# A minibinder against a nucleotide modification associated domain-containing protein

The target was a nucleotide modification associated domain-containing protein.

Target sequence: MKFDDKLDKQVKKITDLLKFKNKSYGNSALEPANIFSQANAIDSLSARIDDKLMRIKNKGIYDATEDTVKDLIGYLLLLLMAIEERESKIKNESKTSFANSTLQI

Starting binder: SSGRELIDAIVRIIREVLAEEGLGDISEDAFDSLFDDYLMPYMMPGALNGLPAPEMGSPAFREAVSRHTRQVLRVLRAARQ

Computed backbone of the complex, before any changes:
Amino acid sequence: MKFDDKLDKQVKKITDLLKFKNKSYGNSALEPANIFSQANAIDSLSARIDDKLMRIKNKGIYDATEDTVKDLIGYLLLLLMAIEERESKIKNESKTSFANSTLQI
Amino acid sequence: SSGRELIDAIVRIIREVLAEEGLGDISEDAFDSLFDDYLMPYMMPGALNGLPAPEMGSPAFREAVSRHTRQVLRVLRAARQ
């Protein structure tokens, strides 16, 4: 397997796992909970990422299971999504403020 | 950090529910798997869609975390059939 194929395989494993978790356990009755807000998502994800990094530090690479590394990658992807969502909100607020200023007469 | 405080508050409530459900003695590894696979990922989608959430420490916050935890346990128990 060539480098690009190996990379694509790992990326697909992570994205498939995150998509599965997001679909309310496939067809199960488990629905997403509204517990985190946009305002606290980045800090909360950062705290959980710290927990996963501390586990690797304390147990070492050989004791850090593939599951710990997969969890860390998954949380980093969610963190990027949360940052992007915050940036989108900031852009929309700037557009609304600019539009309001333009309509002043 | 406020994110650490929030994670700690959520974990505390989850562990209280687990104890009420007879699962207070699960290993740290089992708790981490439950949290990372079944709890935390389902708590984030509202944040990623800009939905409001209950304030930390409020009764609504406690109820939301407790309800979600019990829903997860219900699904996992049903999957053992």
């Amino acid at each position: 397997m060539k480098f690009d194929d190996k990379l694509d395989k790992q990326v697909k494993k992570i994205t498939d796992l995150l998509k599965f978790k997001n679909k309310s356990y496939g067809n199960s009755a488990l629905e997403p909970a509204n517990i985190f807000s946009q305002a606290n998502a980045i800090d909360s994800l950062s705290a959980r990422i710290d927990d996963k990094l501390m586990r690797i530090k304390n147990k070492g690479i050989y004791d850090a299971t593939e599951d710990t590394v997969k969890d860390l990658i998954g949380y980093l992807l969610l963190l990027l999504m949360a940052i992007e969502e915050r940036e989108s909100k900031i852009k929309n607020e700037s557009k609304t403020s600019f539009a309001n200023s333009t309509l002043q007469i | 950090s406020s994110g650490r405080e929030l994670i700690d508050a959520i974990v505390r409530i989850i562990r209280e529910v687990l104890a009420e459900e007879g699962l207070g003695d699960i290993s740290e590894d089992a708790f981490d798997s439950l949290f990372d696979d079944y709890l935390m990922p389902y708590m984030m989608p509202g944040a990623l869609n800009g939905l409001p959430a209950p304030e930390m420490g409020s009764p609504a916050f406690r109820e939301a975390v407790s309800r979600h935890t019990r829903q997860v346990l219900r699904v996992l128990r049903a999957a053992r059939q």

All structures and binding outcomes described here came from prediction, not measurement.

## Step 1: Asp32 to Glu, Ala53 to Leu

In the prediction, Asp32 to Glu with Ala53 to Leu appeared to impair binding. The binder's Glu32 kept a salt bridge to target Arg48 but traded the one to Arg55 for Lys52. Binder Leu53 lay against the target's Asn34–Phe36 loop segment and gave up Ser37. Backbone hydrogen bonds to target Lys21 and Ala33 also disappeared, suggesting that the longer side chains disturbed the fit. The starting design remained the template.

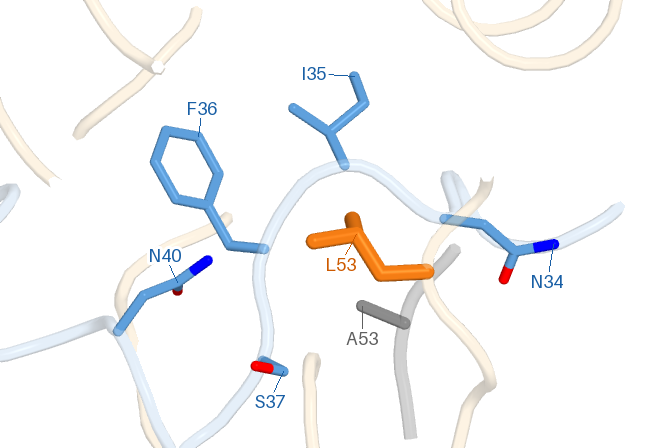
Ala53 to Leu, with the old side chain gray, the new one orange, and target residues including Asn34, Ile35, Phe36 and Ser37 blue. Throughout, dashed lines are the polar contacts of just the one model drawn; the text counts only contacts that most of the models share.

## Step 2: Arg4 to Lys, Asp36 to Tyr

Under Arg4 to Lys and Asp36 to Tyr, predicted affinity fell steeply, and no reliable complex emerged. Binder Arg4 had paired with target Asp51, while binder Asp36 had bridged target Arg48 and Lys52 and hydrogen-bonded to Tyr75. Lysine preserves a charge, whereas tyrosine removes one and adds bulk, so I suspected the latter more. Neither was kept.

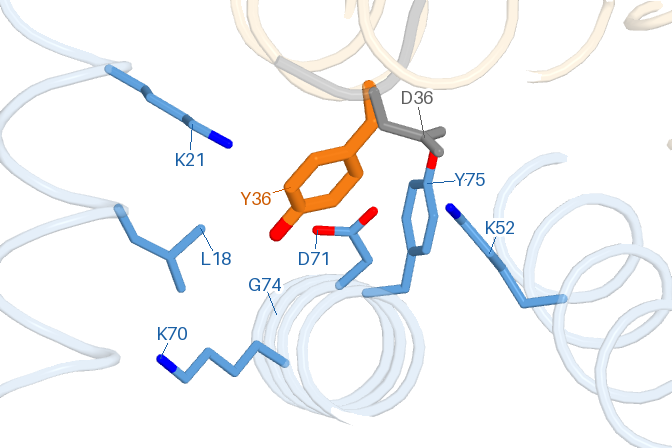
Asp36 to Tyr, among target Lys21, Lys52, Asp71 and Tyr75.

## Step 3: Ile7 to Trp, Ala53 to Trp

According to the structural model, Ile7 to Trp with Ala53 to Trp greatly decreased binding, leaving the binder without a convincing placement. Both original residues had touched target Phe36, with binder Ile7 also meeting target Ser44. There may have been too little room for an indole at one or both sites. The template stood.

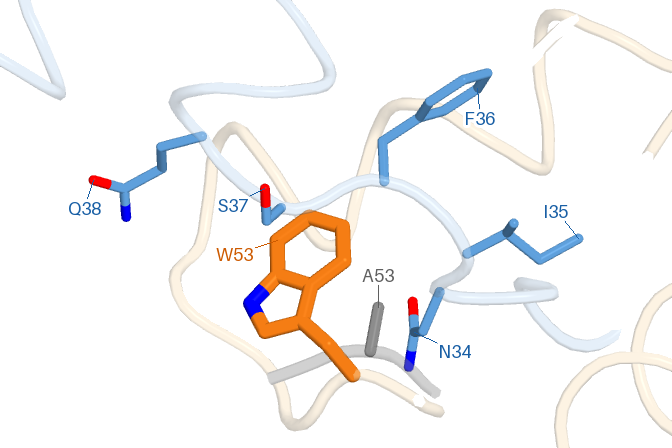
Ala53 to Trp, beside the target loop from Asn34 to Gln38.

## Step 4: Ser2 to Thr, Leu6 to Asn, Leu48 to Lys

For Ser2 to Thr, Leu6 to Asn and Leu48 to Lys, predicted binding worsened severely, with no dependable pose. Binder Ser2 had hydrogen-bonded to target Asp43. Binder Leu6 had covered target Phe36 and Asn40, and binder Leu48 target Met81 and Ala82. Making those largely hydrophobic contacts polar was the likely cost, and the variant was dropped.

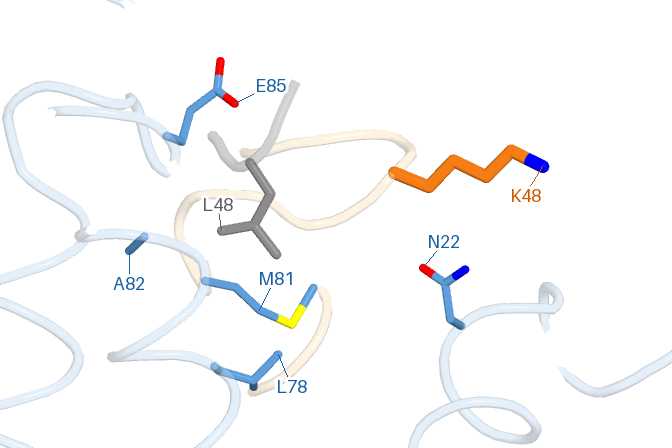
Leu48 to Lys, laid onto the earlier design's pose, near target Leu78, Met81, Ala82 and Glu85.

## Step 5: Asp29 to Tyr, Gly46 to Thr

Here Asp29 to Tyr and Gly46 to Thr were examined, and predicted binding was essentially unaffected. Binder position 29 lost its salt bridge to target Arg55, while binder Thr46 gained packing and a hydrogen bond with target Asn34. The changes may have cancelled, or both may have mattered little. The template was retained.

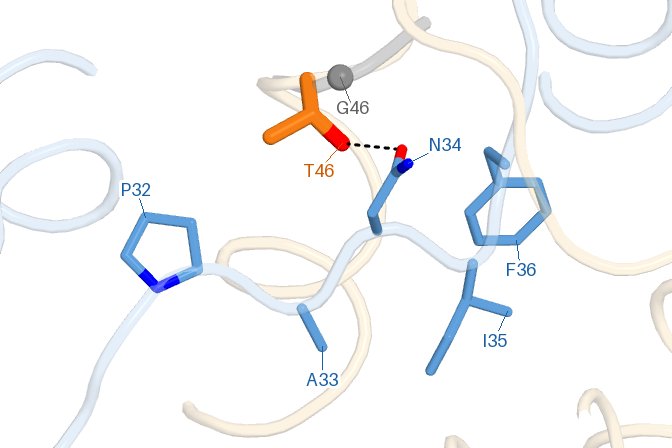
Gly46 to Thr, next to target Ala33, Asn34 and Phe36.

## Step 6: Met43 to Asp, Phe61 to Leu

Met43 to Asp with Phe61 to Leu appeared to impair predicted binding badly, and the complex could not be modelled with confidence. Binder Met43 had rested on target Ile35 and Phe36, whereas binder Phe61 had only grazed Ile35. A carboxylate against those nonpolar groups would be costly to desolvate, making it the likelier cause. Both were discarded.

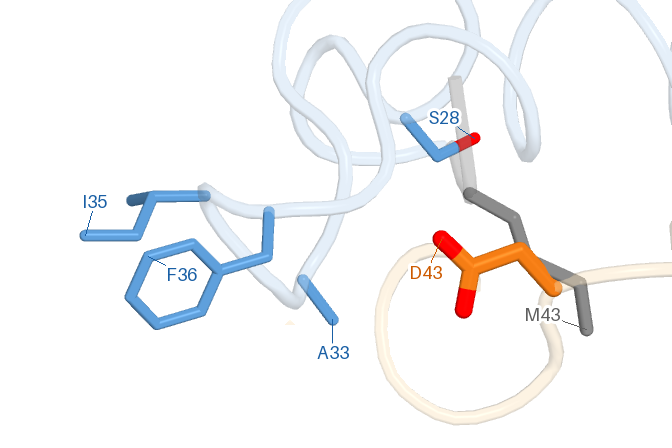
Met43 to Asp, facing target Ile35 and Phe36.

## Step 7: Ala47 to Val, Ala64 to Leu, Val75 to Glu

Under Ala47 to Val, Ala64 to Leu and Val75 to Glu, computed affinity moved downward. Binder Val47 exchanged target Ser37 for Ala41, and binder Leu64 added packing on target Ala33 and Ile35. However, binder Glu75 abandoned target Leu30, and binder Leu48 lost target Ala82. The new packing apparently did not compensate, and the template stayed.

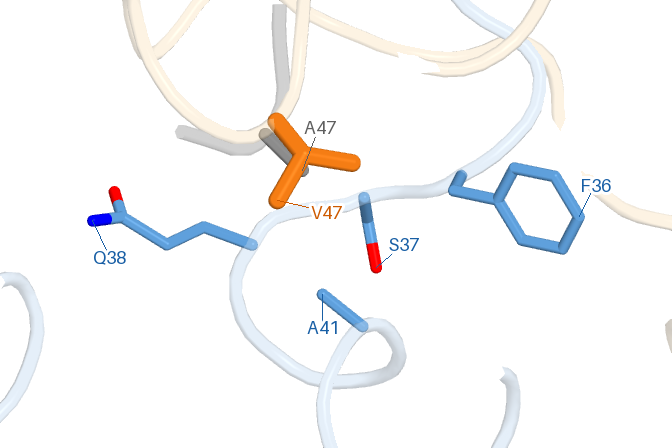
Ala47 to Val, near target Phe36, Ser37 and Ala41.

## Step 8: Met43 to Ile, Pro54 to Trp

According to the model, Met43 to Ile with Pro54 to Trp sharply decreased binding and gave no trustworthy pose. Isoleucine is hydrophobic, but its branched shape may not reproduce binder Met43's fit against target Ile35 and Phe36. Equally, replacing binder Pro54, which had brushed target Asn34, could have reshaped the binder's loop. Neither went forward.

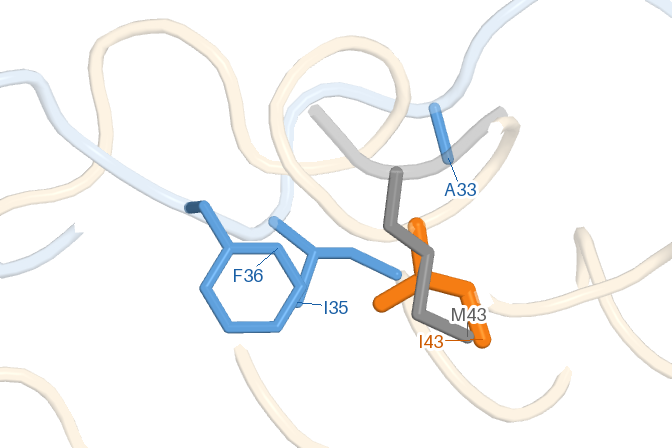
Met43 to Ile, laid onto the earlier design's pose, beside target Ala33, Ile35 and Phe36.

## Step 9: Glu55 to Pro, Ala79 to Glu

With Glu55 to Pro and Ala79 to Glu, predicted binding improved. Neither binder position had touched the target consistently, but Glu79 now hydrogen-bonded to target Tyr25. Binder Pro55 stayed clear and may have stiffened its loop. Several contacts with target Lys21 were lost, including the salt bridge from binder Asp37, so the contacts explained the gain only partly. This variant became the template.

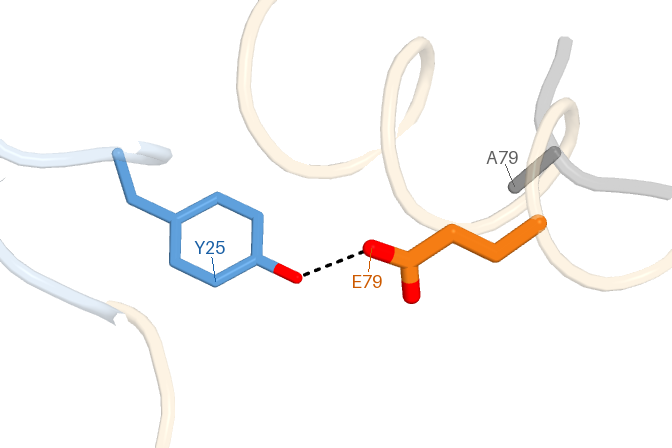
Ala79 to Glu, with target Tyr25.

## Step 10: Leu6 to Val, Asp37 to Arg

Here Leu6 to Val and Asp37 to Arg were examined, and modelled binding was enhanced. Binder Val6 preserved the packing on target Phe36 and Asn40. Binder Asp37 had sat close to the like-charged target Asp71, whereas Arg37 formed salt bridges to both Asp71 and Asp67. Turning repulsion into attraction seemed the best explanation, although the substitutions were not separated. Both entered the template.

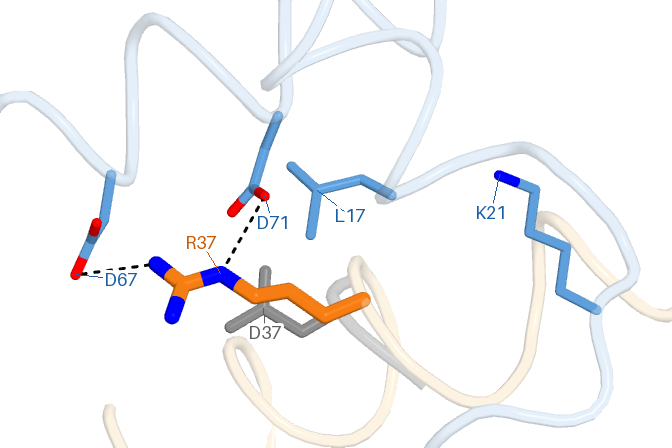
Asp37 to Arg, near target Lys21, Asp67 and Asp71.

## Step 11: Met56 to Asp, Val65 to Asp

Met56 to Asp with Val65 to Asp appeared, in the model, to impair binding greatly. Binder position 56 had no lasting target contact in either form. Binder Val65 had packed against target Ile35, which Asp65 hardly reached, and binder Arg37 lost its salt bridge to target Asp71. Charge probably did not suit the surroundings of Ile35. The template was unchanged.

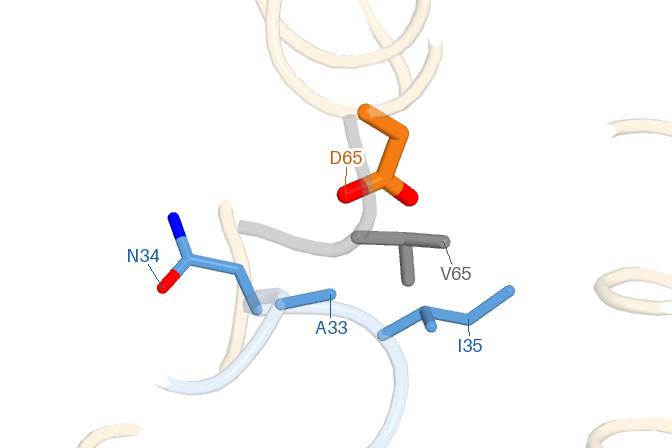
Val65 to Asp, beside target Ala33, Asn34 and Ile35.

## Step 12: Asn49 to Ala, Phe61 to Trp, Arg80 to Ala

Under Asn49 to Ala, Phe61 to Trp and Arg80 to Ala, predicted affinity moved upward. Binder Trp61 kept the packing on target Ile35 and added a hydrogen bond to its backbone, which phenylalanine's ring cannot donate. Binder Tyr38 also settled against target Lys21 and Tyr25. The new alanines made little or no target contact, though they may have stabilized their helices. All three joined the template.

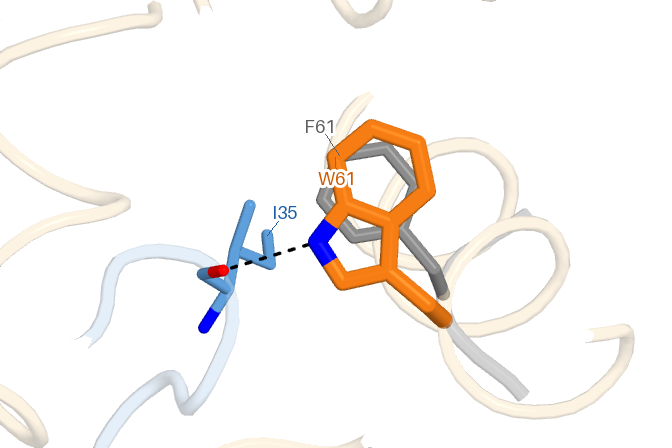
Phe61 to Trp, against target Ile35.

## Step 13: Gly3 to Thr, Tyr38 to Leu, Gly46 to Ile

According to the structural model, Gly3 to Thr, Tyr38 to Leu and Gly46 to Ile strongly decreased binding. The pose shifted. Binder Thr3 met target Ala39 and Asp43, but binder Leu38 lost target Lys21 and Tyr25, and binder position 46 lost its backbone hydrogen bond to target Ala33. Since threonine had seemed tolerable at 46, glycine was probably not indispensable there. None was adopted.

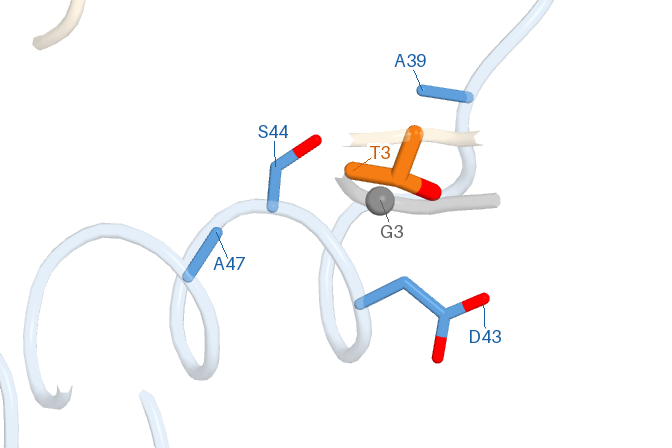
Gly3 to Thr, near target Ala39, Asp43, Ser44 and Ala47.

## Step 14: Val6 to His, Ile7 to Gln

For Val6 to His and Ile7 to Gln, predicted binding worsened considerably. Binder His6 kept its packing and added a hydrogen bond to target Asn40, while binder Gln7 left target Ser44 to hydrogen-bond with Arg48. Binder Tyr42 and Pro45 lost target Asn27. Polar bonds compete with water and perhaps could not replace the burial of aliphatic side chains. The template stood.

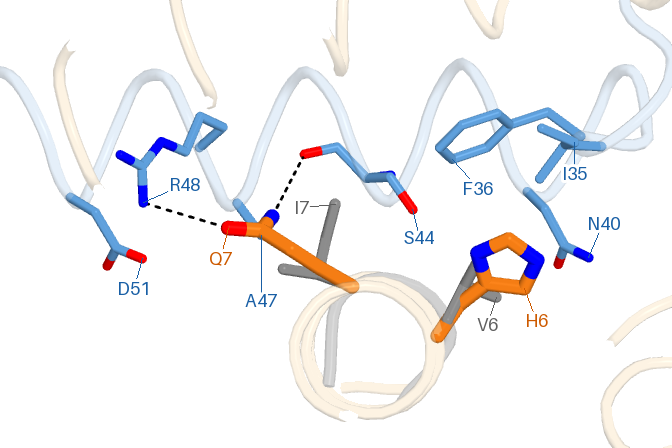
Val6 to His and Ile7 to Gln, near target Phe36, Asn40, Ser44 and Arg48.

## Step 15: Leu48 to Ile, Ala53 to Thr

Here Leu48 to Ile and Ala53 to Thr were examined, and computed binding was diminished. Binder Ile48 held target Met81 and Ala82 but no longer reached Leu78, while binder Thr53 kept alanine's partners, target Asn34 and Ser37. Leucine's shape may have suited the hydrophobic patch better. Neither substitution was kept.

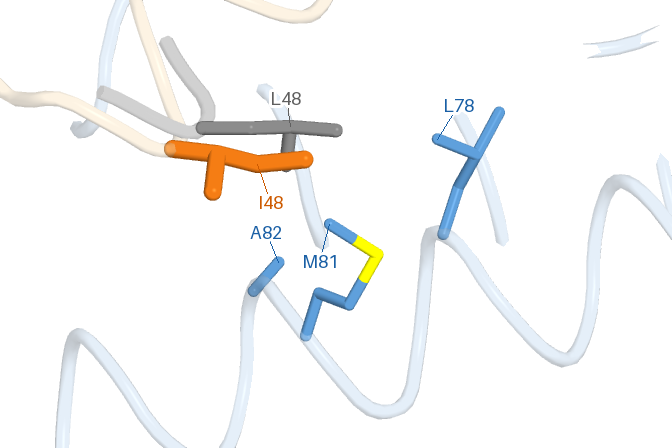
Leu48 to Ile, facing target Leu78, Met81 and Ala82.

## Step 16: Ala49 to Val, Ala64 to Ser

Ala49 to Val with Ala64 to Ser appeared to impair modelled binding. Binder position 49 still only skimmed target Glu85, and binder Ser64 gained a hydrogen bond to target Asn34. These contacts did not explain the decline, although both new residues favor helices less than alanine. The template was retained.

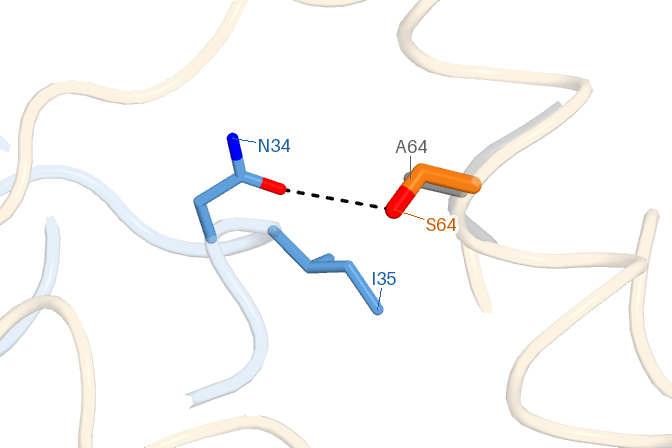
Ala64 to Ser, beside target Asn34 and Ile35.

## Step 17: Gly3 to Lys, Leu48 to Tyr, Ala53 to Tyr

Under Gly3 to Lys, Leu48 to Tyr and Ala53 to Tyr, predicted affinity dropped sharply. Binder Lys3 gained a salt bridge to target Asp50, and binder Tyr53 a hydrogen bond to target Asn40. Binder Tyr48, however, lost target Leu78 and Met81, keeping only Ala82. The rings plausibly fitted poorly where leucine and alanine had sat, and the variant was set aside.

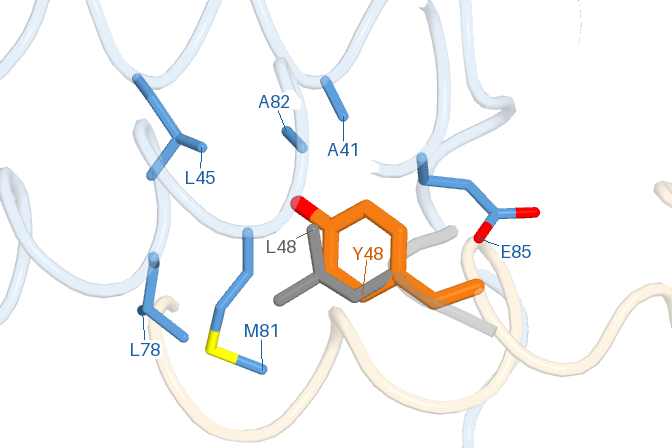
Leu48 to Tyr, near target Leu78, Met81, Ala82 and Glu85.

## Step 18: Glu28 to Gln, Arg37 to Ile

According to the model, Glu28 to Gln with Arg37 to Ile decreased binding. Binder position 28 lost only a marginal contact with target Arg55. Binder Ile37 gave up the salt bridge to target Asp71, the packing on Asp67 and the backbone hydrogen bond to Lys21, supporting the inference that arginine was useful there. Neither was carried forward.

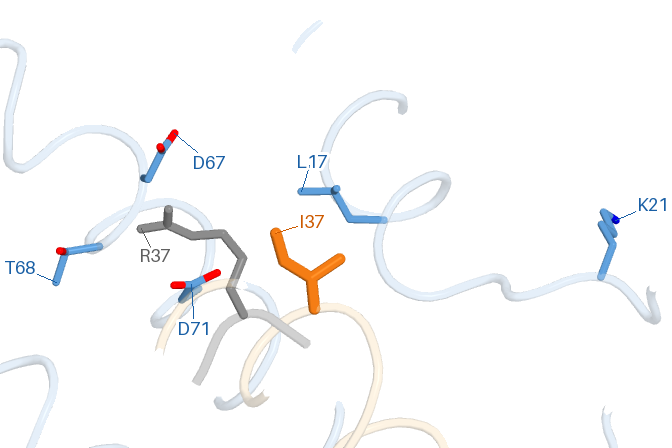
Arg37 to Ile, near target Lys21, Asp67 and Asp71.

## The resulting design

The best design was the template from step 12, with a confidently modelled interface and far better predicted binding than the start. It carried Leu6 to Val, Asp37 to Arg, Asn49 to Ala, Glu55 to Pro, Phe61 to Trp, Ala79 to Glu and Arg80 to Ala.

Final binder: SSGREVIDAIVRIIREVLAEEGLGDISEDAFDSLFDRYLMPYMMPGALAGLPAPPMGSPAWREAVSRHTRQVLRVLRAEAQ

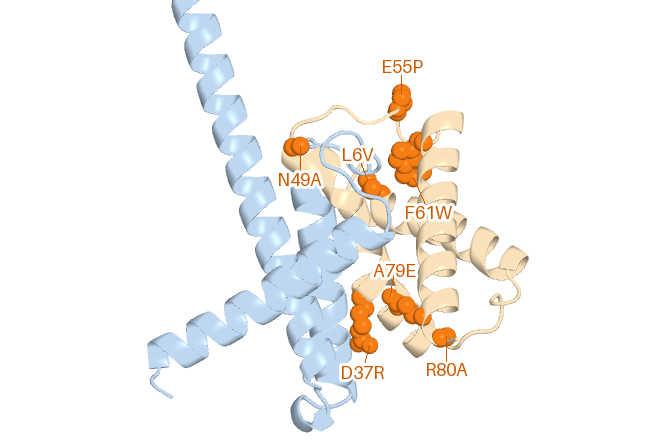
The whole final complex, with the target pale blue, the binder pale orange and side chains that differ from the start as orange spheres.

## What the target wants from a binder

The predictions favored a nonpolar cover for target Ile35 and Phe36, supplied by binder Val6, Ile10, Met40, Met43, Met44, Ala47 and Val65, with Trp61 also bonding to the target backbone. They favored leucine at binder position 48 against target Leu78, Met81 and Ala82, and binder Tyr38 and Tyr42 against target Lys21 and Tyr25.

The preferred charges were complementary: binder Asp32 and Asp36 facing target Arg48, Lys52 and Arg55, and binder Arg4 and Arg37 facing target Asp51 and Asp71, respectively.

Because substitutions came in groups, individual preferences remained inferences. On that basis, the predictions argued against polar or charged side chains at binder positions 6, 7, 43, 48 and 65, against enlarging binder Ala53, and against trading well-fitted hydrophobic packing for extra hydrogen bonds or salt bridges.